Biochemist: The target is a RelE/ParE family toxin from a type II toxin-antitoxin system of Prevotellaceae, and the binder is a nanobody.

Target sequence: MELRWLPFASEQLRADMQYVVDNFGEITAKKSLRRILDKVNELRKNPDIGIWDKKFSSDGIKVRHLNIGPNMVFYLIDRYEVVVIAVMHCKQSSYVINRAIRYALKNFFES

Starting nanobody: QVQLVESGGGLVQPGRSLRLSCAASGYTRPLYIMAWYRQAPGKQRELVASITLGGSTDYADSVKGRFTISRDNGKNTVYLQMNSLKPEDTAVYYCNVNYSRYWGQGTQVTVSS

This is the structural model for those sequences.
Amino acid sequence: MELRWLPFASEQLRADMQYVVDNFGEITAKKSLRRILDKVNELRKNPDIGIWDKKFSSDGIKVRHLNIGPNMVFYLIDRYEVVVIAVMHCKQSSYVINRAIRYALKNFFES
Amino acid sequence: QVQLVESGGGLVQPGRSLRLSCAASGYTRPLYIMAWYRQAPGKQRELVASITLGGSTDYADSVKGRFTISRDNGKNTVYLQMNSLKPEDTAVYYCNVNYSRYWGQGTQVTVSS
């Protein structure tokens, strides 16, 4: 399957990695980024490996996420492609996470 | 390098107004969504208002009609106009961009006689 990142999700990943640089150094950040990118790339072959997010799934759109260390990578499967819609840190509140995912879905459908 | 600096808080009487500002520095990428949160002592941080790059807004029910969020994209700055302030609005106000892990120190708003 094709793999695509929403610009919002790419920016979230960049900001999370910058946070790792600022607090843990560049070596740790590069290692974390490589791990995330490698895991997300597996979705090309195995798009169903993520945890199903029933509360965000509807209308033939299935939302799933990967847990990669402390990062949650949210994606959906849209016919011919996997679309990464958001990247969140697991220590962010569920309230903030849920609002971010709703924003990401709205942005995807309105694009 | 990324910094969020909130300002404009203070001590005011009920019914008065305050205008908060938050500048996001070190952010060289699009600020797709900017938001104000608040946290009162002993309570969880809650959303007050958010605004997208396209200008779409969302408000907590408790502040609808009293608070207005706006942004200046040229300055990477978000504003919160708070009118008809109530004691229940007393909290530290924080801004956030793109639902990121970056938070500033916040600005205290106290509404009291």
């Amino acid at each position: 399957m094709e793999l695509r990142w929403l610009p919002f999700a790419s920016e979230q990943l960049r900001a999370d990695m910058q946070y790792v640089v600022d607090n843990f150094g560049e070596i740790t950040a590069k290692k974390s980024l490589r791990r995330i990118l490698d895991k997300v790339n597996e979705l090309r072959k195995n798009p169903d490996i993520g945890i199903w997010d029933k509360k965000f799934s509807s209308d033939g759109i299935k939302v799933r996420h990967l847990n990669i260390g402390p990062n949650m990578v949210f994606y959906l499967i849209d016919r011919y492609e996997v679309v990464v819609i958001a990247v969140m840190h697991c220590k962010q509140s569920s309230y903030v996470i849920n609002r971010a995912i709703r924003y990401a879905l709205k942005n995807f459908f309105e694009s | 390098q990324v910094q969020l600096v909130e300002s404009g808080g203070g001590l005011v009487q009920p019914g008065r107004s305050l205008r908060l500002s938050c500048a996001a520095s070190g952010y060289t990428r699009p600020l797709y969504i900017m938001a104000w949160y608040r946290q009162a002592p002993g309570k969880q941080r809650e959303l007050v208002a958010s605004i997208t790059l396209g200008g779409s807004t969302d408000y907590a029910d408790s502040v609808k009609g009293r608070f207005t969020i706006s942004r200046d994209n040229g300055k990477n700055t978000v504003y919160l106009q708070m009118n008809s302030l109530k004691p229940e609005d007393t909290a530290v106000y924080y801004c956030n961009v793109n639902y990121s892990r970056y938070w500033g120190q916040g600005t205290q708003v106290t509404v009291s006689s």

Where do they meet?

Structural biologist: On target helices spanning P7 to D22 and Y95 to Y103, plus strand residues M88 and H89 and loop residues K91 and Q92. Numbering is sequential along each chain, with no antibody scheme. Every structure and binding effect we discuss is computed rather than measured.

Biochemist: Call the best design so far the reference. What does T to I at position 52 of the binder do?

Structural biologist: T52, in CDR2, only grazes target Y103. The variant ranks far worse than the starting design, and no reliable binding pose emerges. So faint a contact doesn't explain that loss.

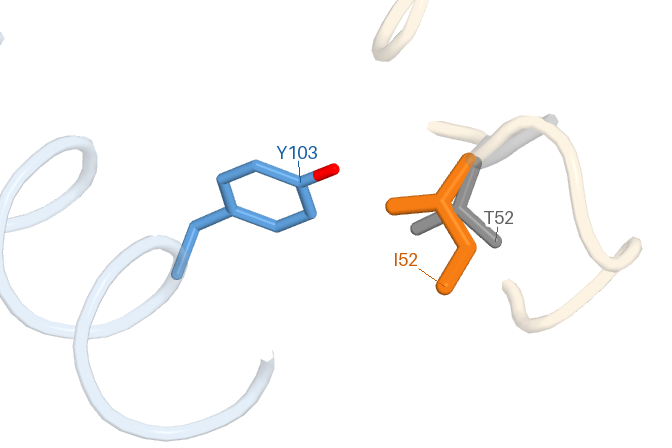
T to I at position 52, overlaid on the reference pose, with the old side chain gray, the new one orange and target Y103 blue. In every panel, a dashed line is a polar contact in that particular model; the text goes by what most predictions agree on, which may be fewer bonds.

Biochemist: What about Y to I at position 27 with Y to V at position 99?

Structural biologist: Binder Y27, in CDR1, brushes target E11. Binder Y99, in CDR3, lies against target F8, V96, R99, A100 and Y103, with a backbone hydrogen bond to Q92. The pair brings a large predicted loss and cannot be placed with confidence. Valine may be too small for the space tyrosine fills between the helices, though either change could be responsible.

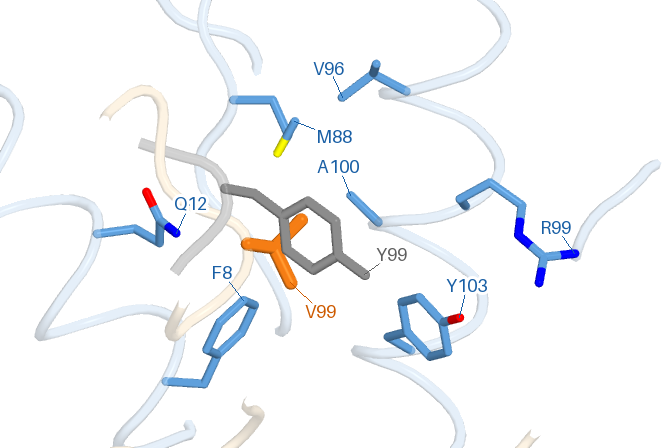
Y to V at position 99, with target F8, V96, R99, A100 and Y103.

Biochemist: And R to K at position 29 with Y to R at position 99?

Structural biologist: Binder R29, in CDR1, touches target E11 and R14, close to the latter's like charge, while binder Y99 bridges the helices. This variant is expected to be a much weaker binder, and its pose is uncertain. A charge probably suits the largely nonpolar surroundings of position 99 poorly, but the changes aren't separated.

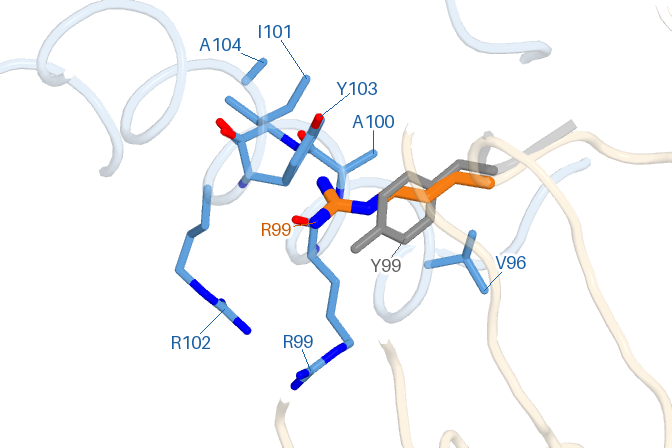
Y to R at position 99, overlaid on the reference pose, with target V96, R99, A100 and Y103.

Biochemist: How does Y to F at position 32 fare?

Structural biologist: Binder Y32, in CDR1, rests against target P7, F8 and E11. The variant ranks better and becomes the reference. Phenylalanine keeps those neighbours, and binder N98 gains contact with target F8. The ring seems to be what this patch suits, and removing the hydroxyl may make it easier to bury.

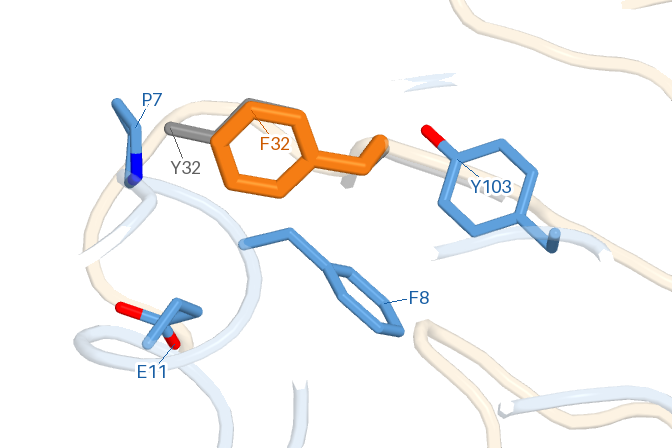
Y to F at position 32, with target P7, F8, E11 and Y103.

Biochemist: What happens with R to W at position 101?

Structural biologist: Binder R101, in CDR3, touches target Y19, H89 and Q92 and hydrogen bonds to H89. There is a predicted gain, so this change is carried forward too. Tryptophan lies against target H89, K91 and Q92, while binder Y102 picks up target D16 and loses its hydrogen bond to D22. Packing a broad ring against this strand and loop may outweigh the lost hydrogen bonds.

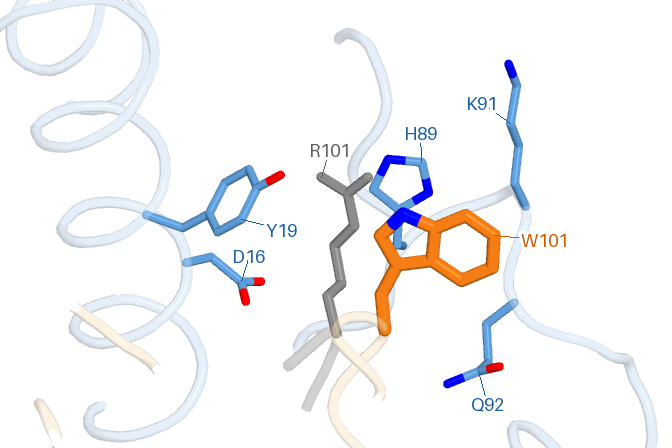
R to W at position 101, with target D16, Y19, H89, K91 and Q92.

Biochemist: And next door, Y to W at position 102?

Structural biologist: In the reference, binder Y102 contacts target D16 and Y19. The variant ranks about the same and isn't kept. Tryptophan retains only Y19, so a larger ring appears to offer no net benefit here.

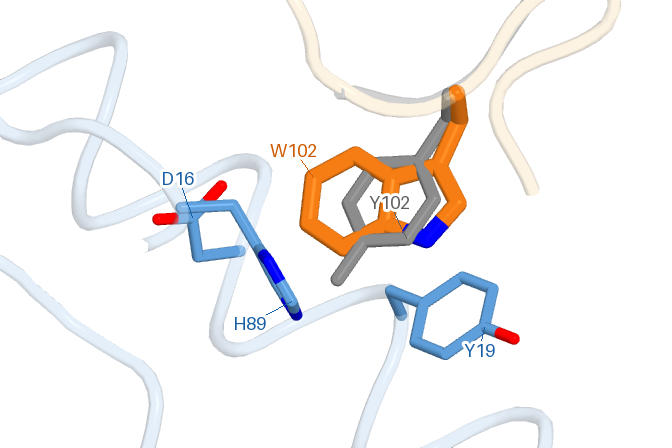
Y to W at position 102, with target D16, Y19 and H89.

Biochemist: What about F to T at position 32?

Structural biologist: Binder F32 covers target P7, F8 and E11. The predicted loss is large. Threonine touches target F8 and Y103 but gives up P7 and E11, probably because it is too short to replace the ring. Elsewhere, binder V2 gains a backbone hydrogen bond to target D22, and binder R29 approaches the like charge of target R14.

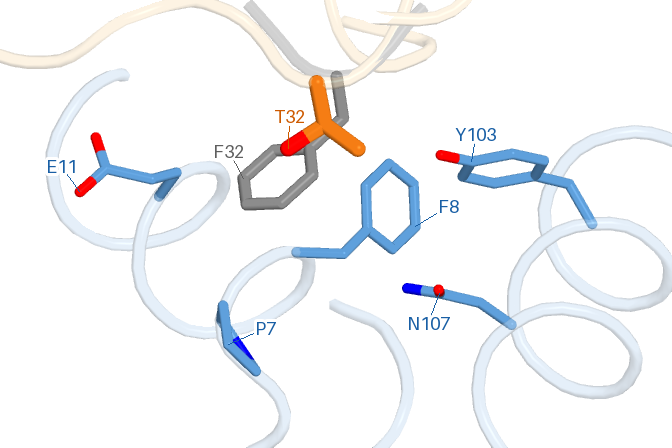
F to T at position 32, with target P7, F8, E11 and Y103.

Biochemist: How about Y to P at position 99?

Structural biologist: Binder Y99 now touches target M88 as well as its earlier partners, and keeps its backbone hydrogen bond to Q92. Proline ranks far worse, with no dependable pose. It lacks both the aromatic ring and a backbone NH, so it may leave a cavity and distort CDR3.

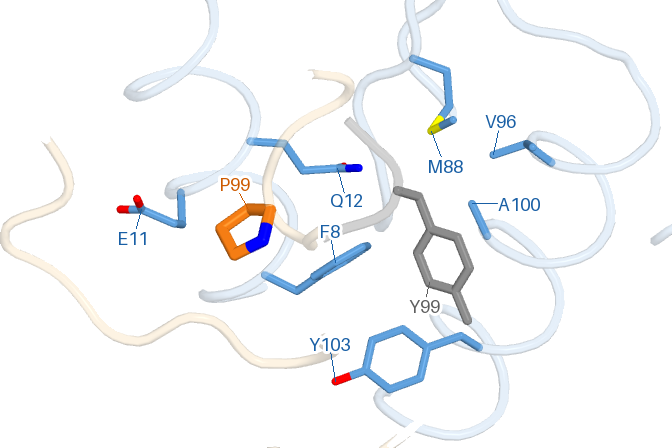
Y to P at position 99, overlaid on the reference pose, with target F8, M88, V96, A100 and Y103.

Biochemist: What does F to W at position 32 do?

Structural biologist: It replaces the ring lying on target P7, F8 and E11, and the variant is expected to be a weaker binder. Tryptophan keeps P7 and F8 but trades E11 for Y103, and binder Y37 loses target Y95. The bigger ring may shift how the nanobody sits, suggesting that fit matters beyond being aromatic.

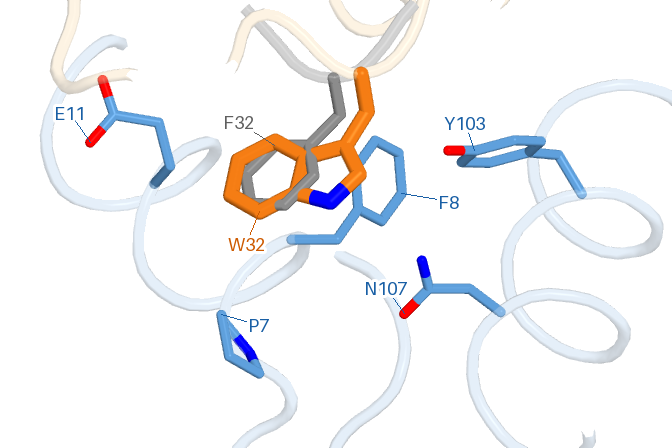
F to W at position 32, with target P7, F8, E11 and Y103.

Biochemist: And F to V at position 32 together with W to Q at position 101?

Structural biologist: Binder F32 meets target P7, F8 and E11, and binder W101 meets target H89, K91 and Q92. The combination ranks worse. Valine touches target F8 and Y103, while glutamine touches H89 and D16, with a backbone hydrogen bond to D16. The contacts of binder framework residues Y37 and L47 also rearrange. Losing ring surface plausibly costs packing, but I can't divide the effect between the changes.

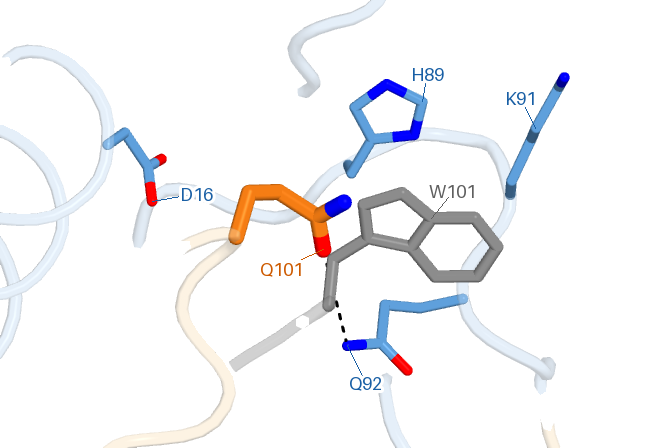
W to Q at position 101, with target D16, H89, K91 and Q92.

Biochemist: What comes of I to L at position 33?

Structural biologist: Binder I33, in CDR1, leans on target Y103. The result is a predicted loss. Leucine still reaches Y103, but binder Y99 loses its backbone hydrogen bond to target Q92. Isoleucine's branching near the backbone may help position CDR3.

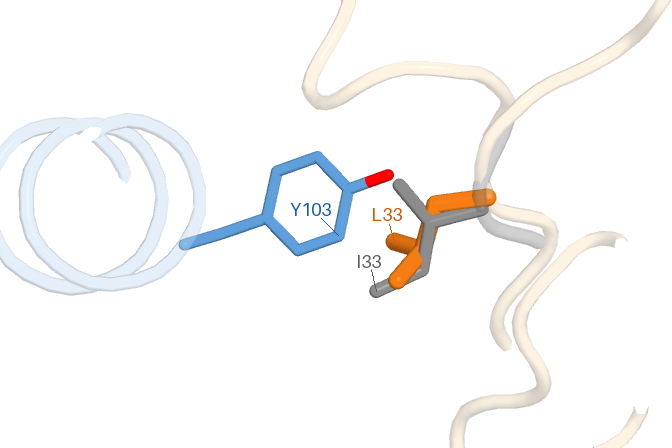
I to L at position 33, with target Y103.

Biochemist: And Y to I at position 99?

Structural biologist: The tyrosine sits among target F8, M88, V96, R99, A100 and Y103. With isoleucine, the design is expected to be a much weaker binder. Only F8 and A100 stay in contact, the backbone bond to target Q92 goes, and binder Y37 loses target Y95 and V96. Being hydrophobic is apparently not enough without tyrosine's reach and shape.

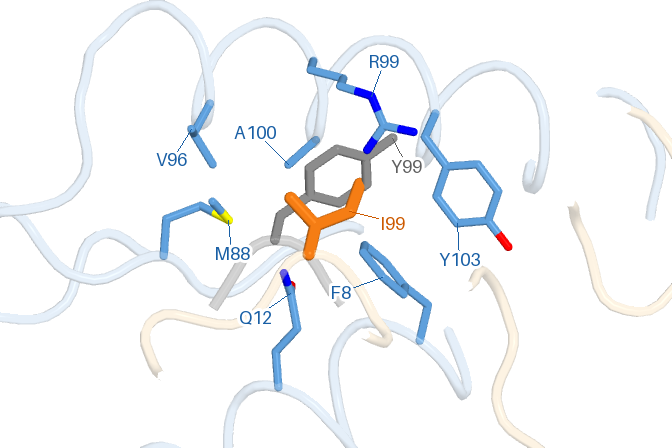
Y to I at position 99, with target F8, M88, V96, R99, A100 and Y103.

Biochemist: What about G to V at position 26?

Structural biologist: Binder G26, in CDR1, has only a glancing contact with target R14. The ranking is essentially unchanged, and the reference stays. Valine finds no consistent partner, probably because it sits at the fringe of the interface.

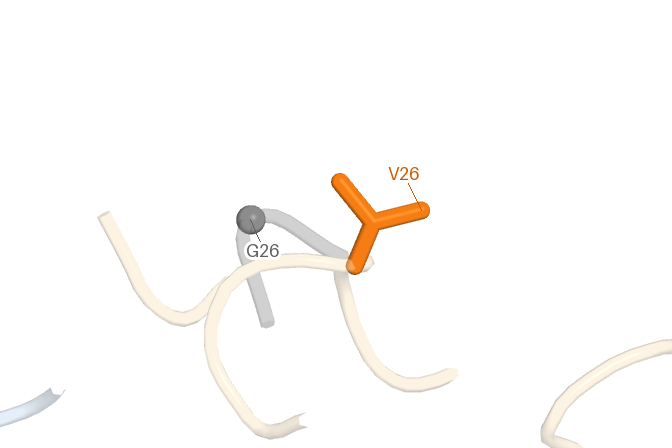
G to V at position 26, with no target residue near enough to be drawn.

Biochemist: How does Y to V at position 27 fare with N to Q at position 98?

Structural biologist: Binder Y27 now rests on target A15. Binder N98, in CDR3, touches target F8 and has a backbone hydrogen bond to Q12. This variant ranks far worse and has no convincing pose. Valine might fall short of A15, or glutamine might crowd the helix, but neither change is isolated.

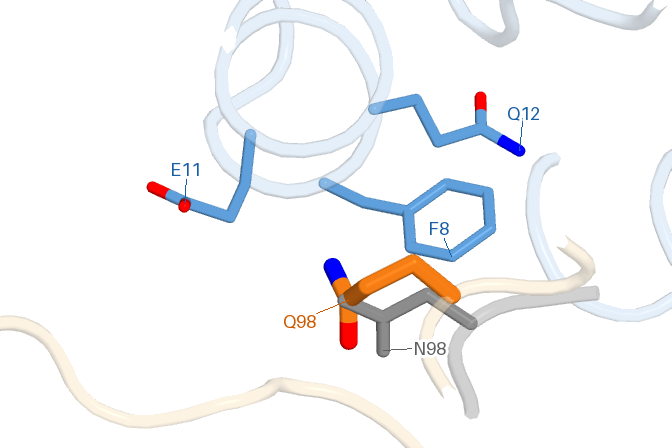
N to Q at position 98, with target F8, E11 and Q12.

Biochemist: And D to E at position 58 with Y to I at position 102?

Structural biologist: Binder D58, in CDR2, forms a salt bridge with target R99, and binder Y102 touches target D16 and Y19. The variant is expected to be a stronger binder, and both changes enter the reference. Glutamate keeps the salt bridge and isoleucine keeps Y19, which binder W101 now also reaches. Binder L47 and Y99 lose packing against target Y95 and M88, respectively. A longer acid may reach the arginine more easily, or a smaller neighbour may let W101 settle; neither can take the credit alone.

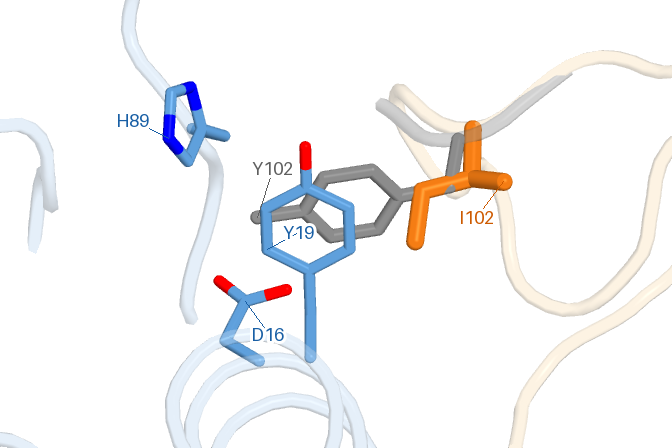
Y to I at position 102, with target D16, Y19 and H89.

Biochemist: What does N to M at position 98 do?

Structural biologist: Binder N98 still touches target F8, with its backbone bond to Q12. Methionine brings a large predicted loss. It keeps both interactions and adds target E11, so the contacts don't explain the result. A longer side chain may strain the loop, which would also fit the glutamine variant.

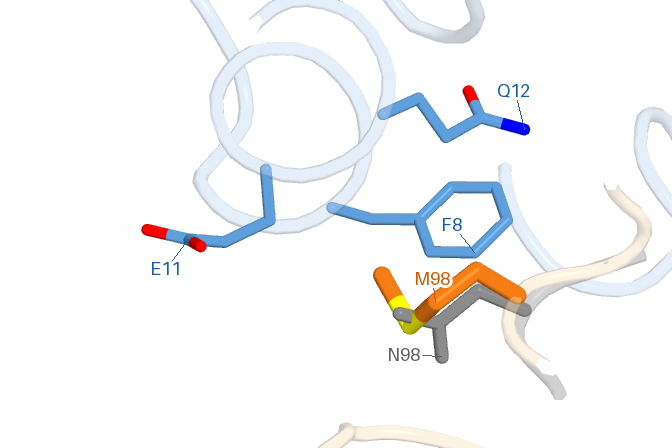
N to M at position 98, with target F8, E11 and Q12.

Biochemist: Which design is best overall?

Structural biologist: The one combining Y to F at position 32, D to E at position 58, R to W at position 101 and Y to I at position 102. It ranks far better than the start, and its interface is predicted with confidence.

Final nanobody: QVQLVESGGGLVQPGRSLRLSCAASGYTRPLFIMAWYRQAPGKQRELVASITLGGSTEYADSVKGRFTISRDNGKNTVYLQMNSLKPEDTAVYYCNVNYSWIWGQGTQVTVSS

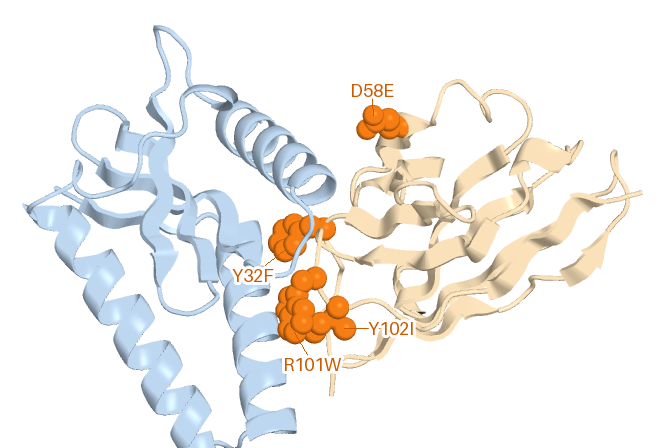
The final complex, with the target pale blue, the binder pale orange and side chains that differ from the start as orange spheres.

Biochemist: So what does this target want from a binder?

Structural biologist: The predictions favor well-fitted rings: tyrosine at binder position 99 between the target's helices, phenylalanine at 32 on target P7, F8 and E11, and tryptophan at 101 across target Y19, H89, K91 and Q92. Around them, they favor asparagine at binder position 98, isoleucine at 33 against target Y103, and threonine over isoleucine at 52. Glutamate at 58, facing target R99, and isoleucine at 102, on target Y19, are favored as a pair.

They disfavor replacing the tyrosine at binder position 99, putting a small residue or a bulkier ring at 32, and lengthening the side chain at 98. Even a swap as mild as leucine at 33 carries a predicted cost, so shape appears to matter here as well as chemical class.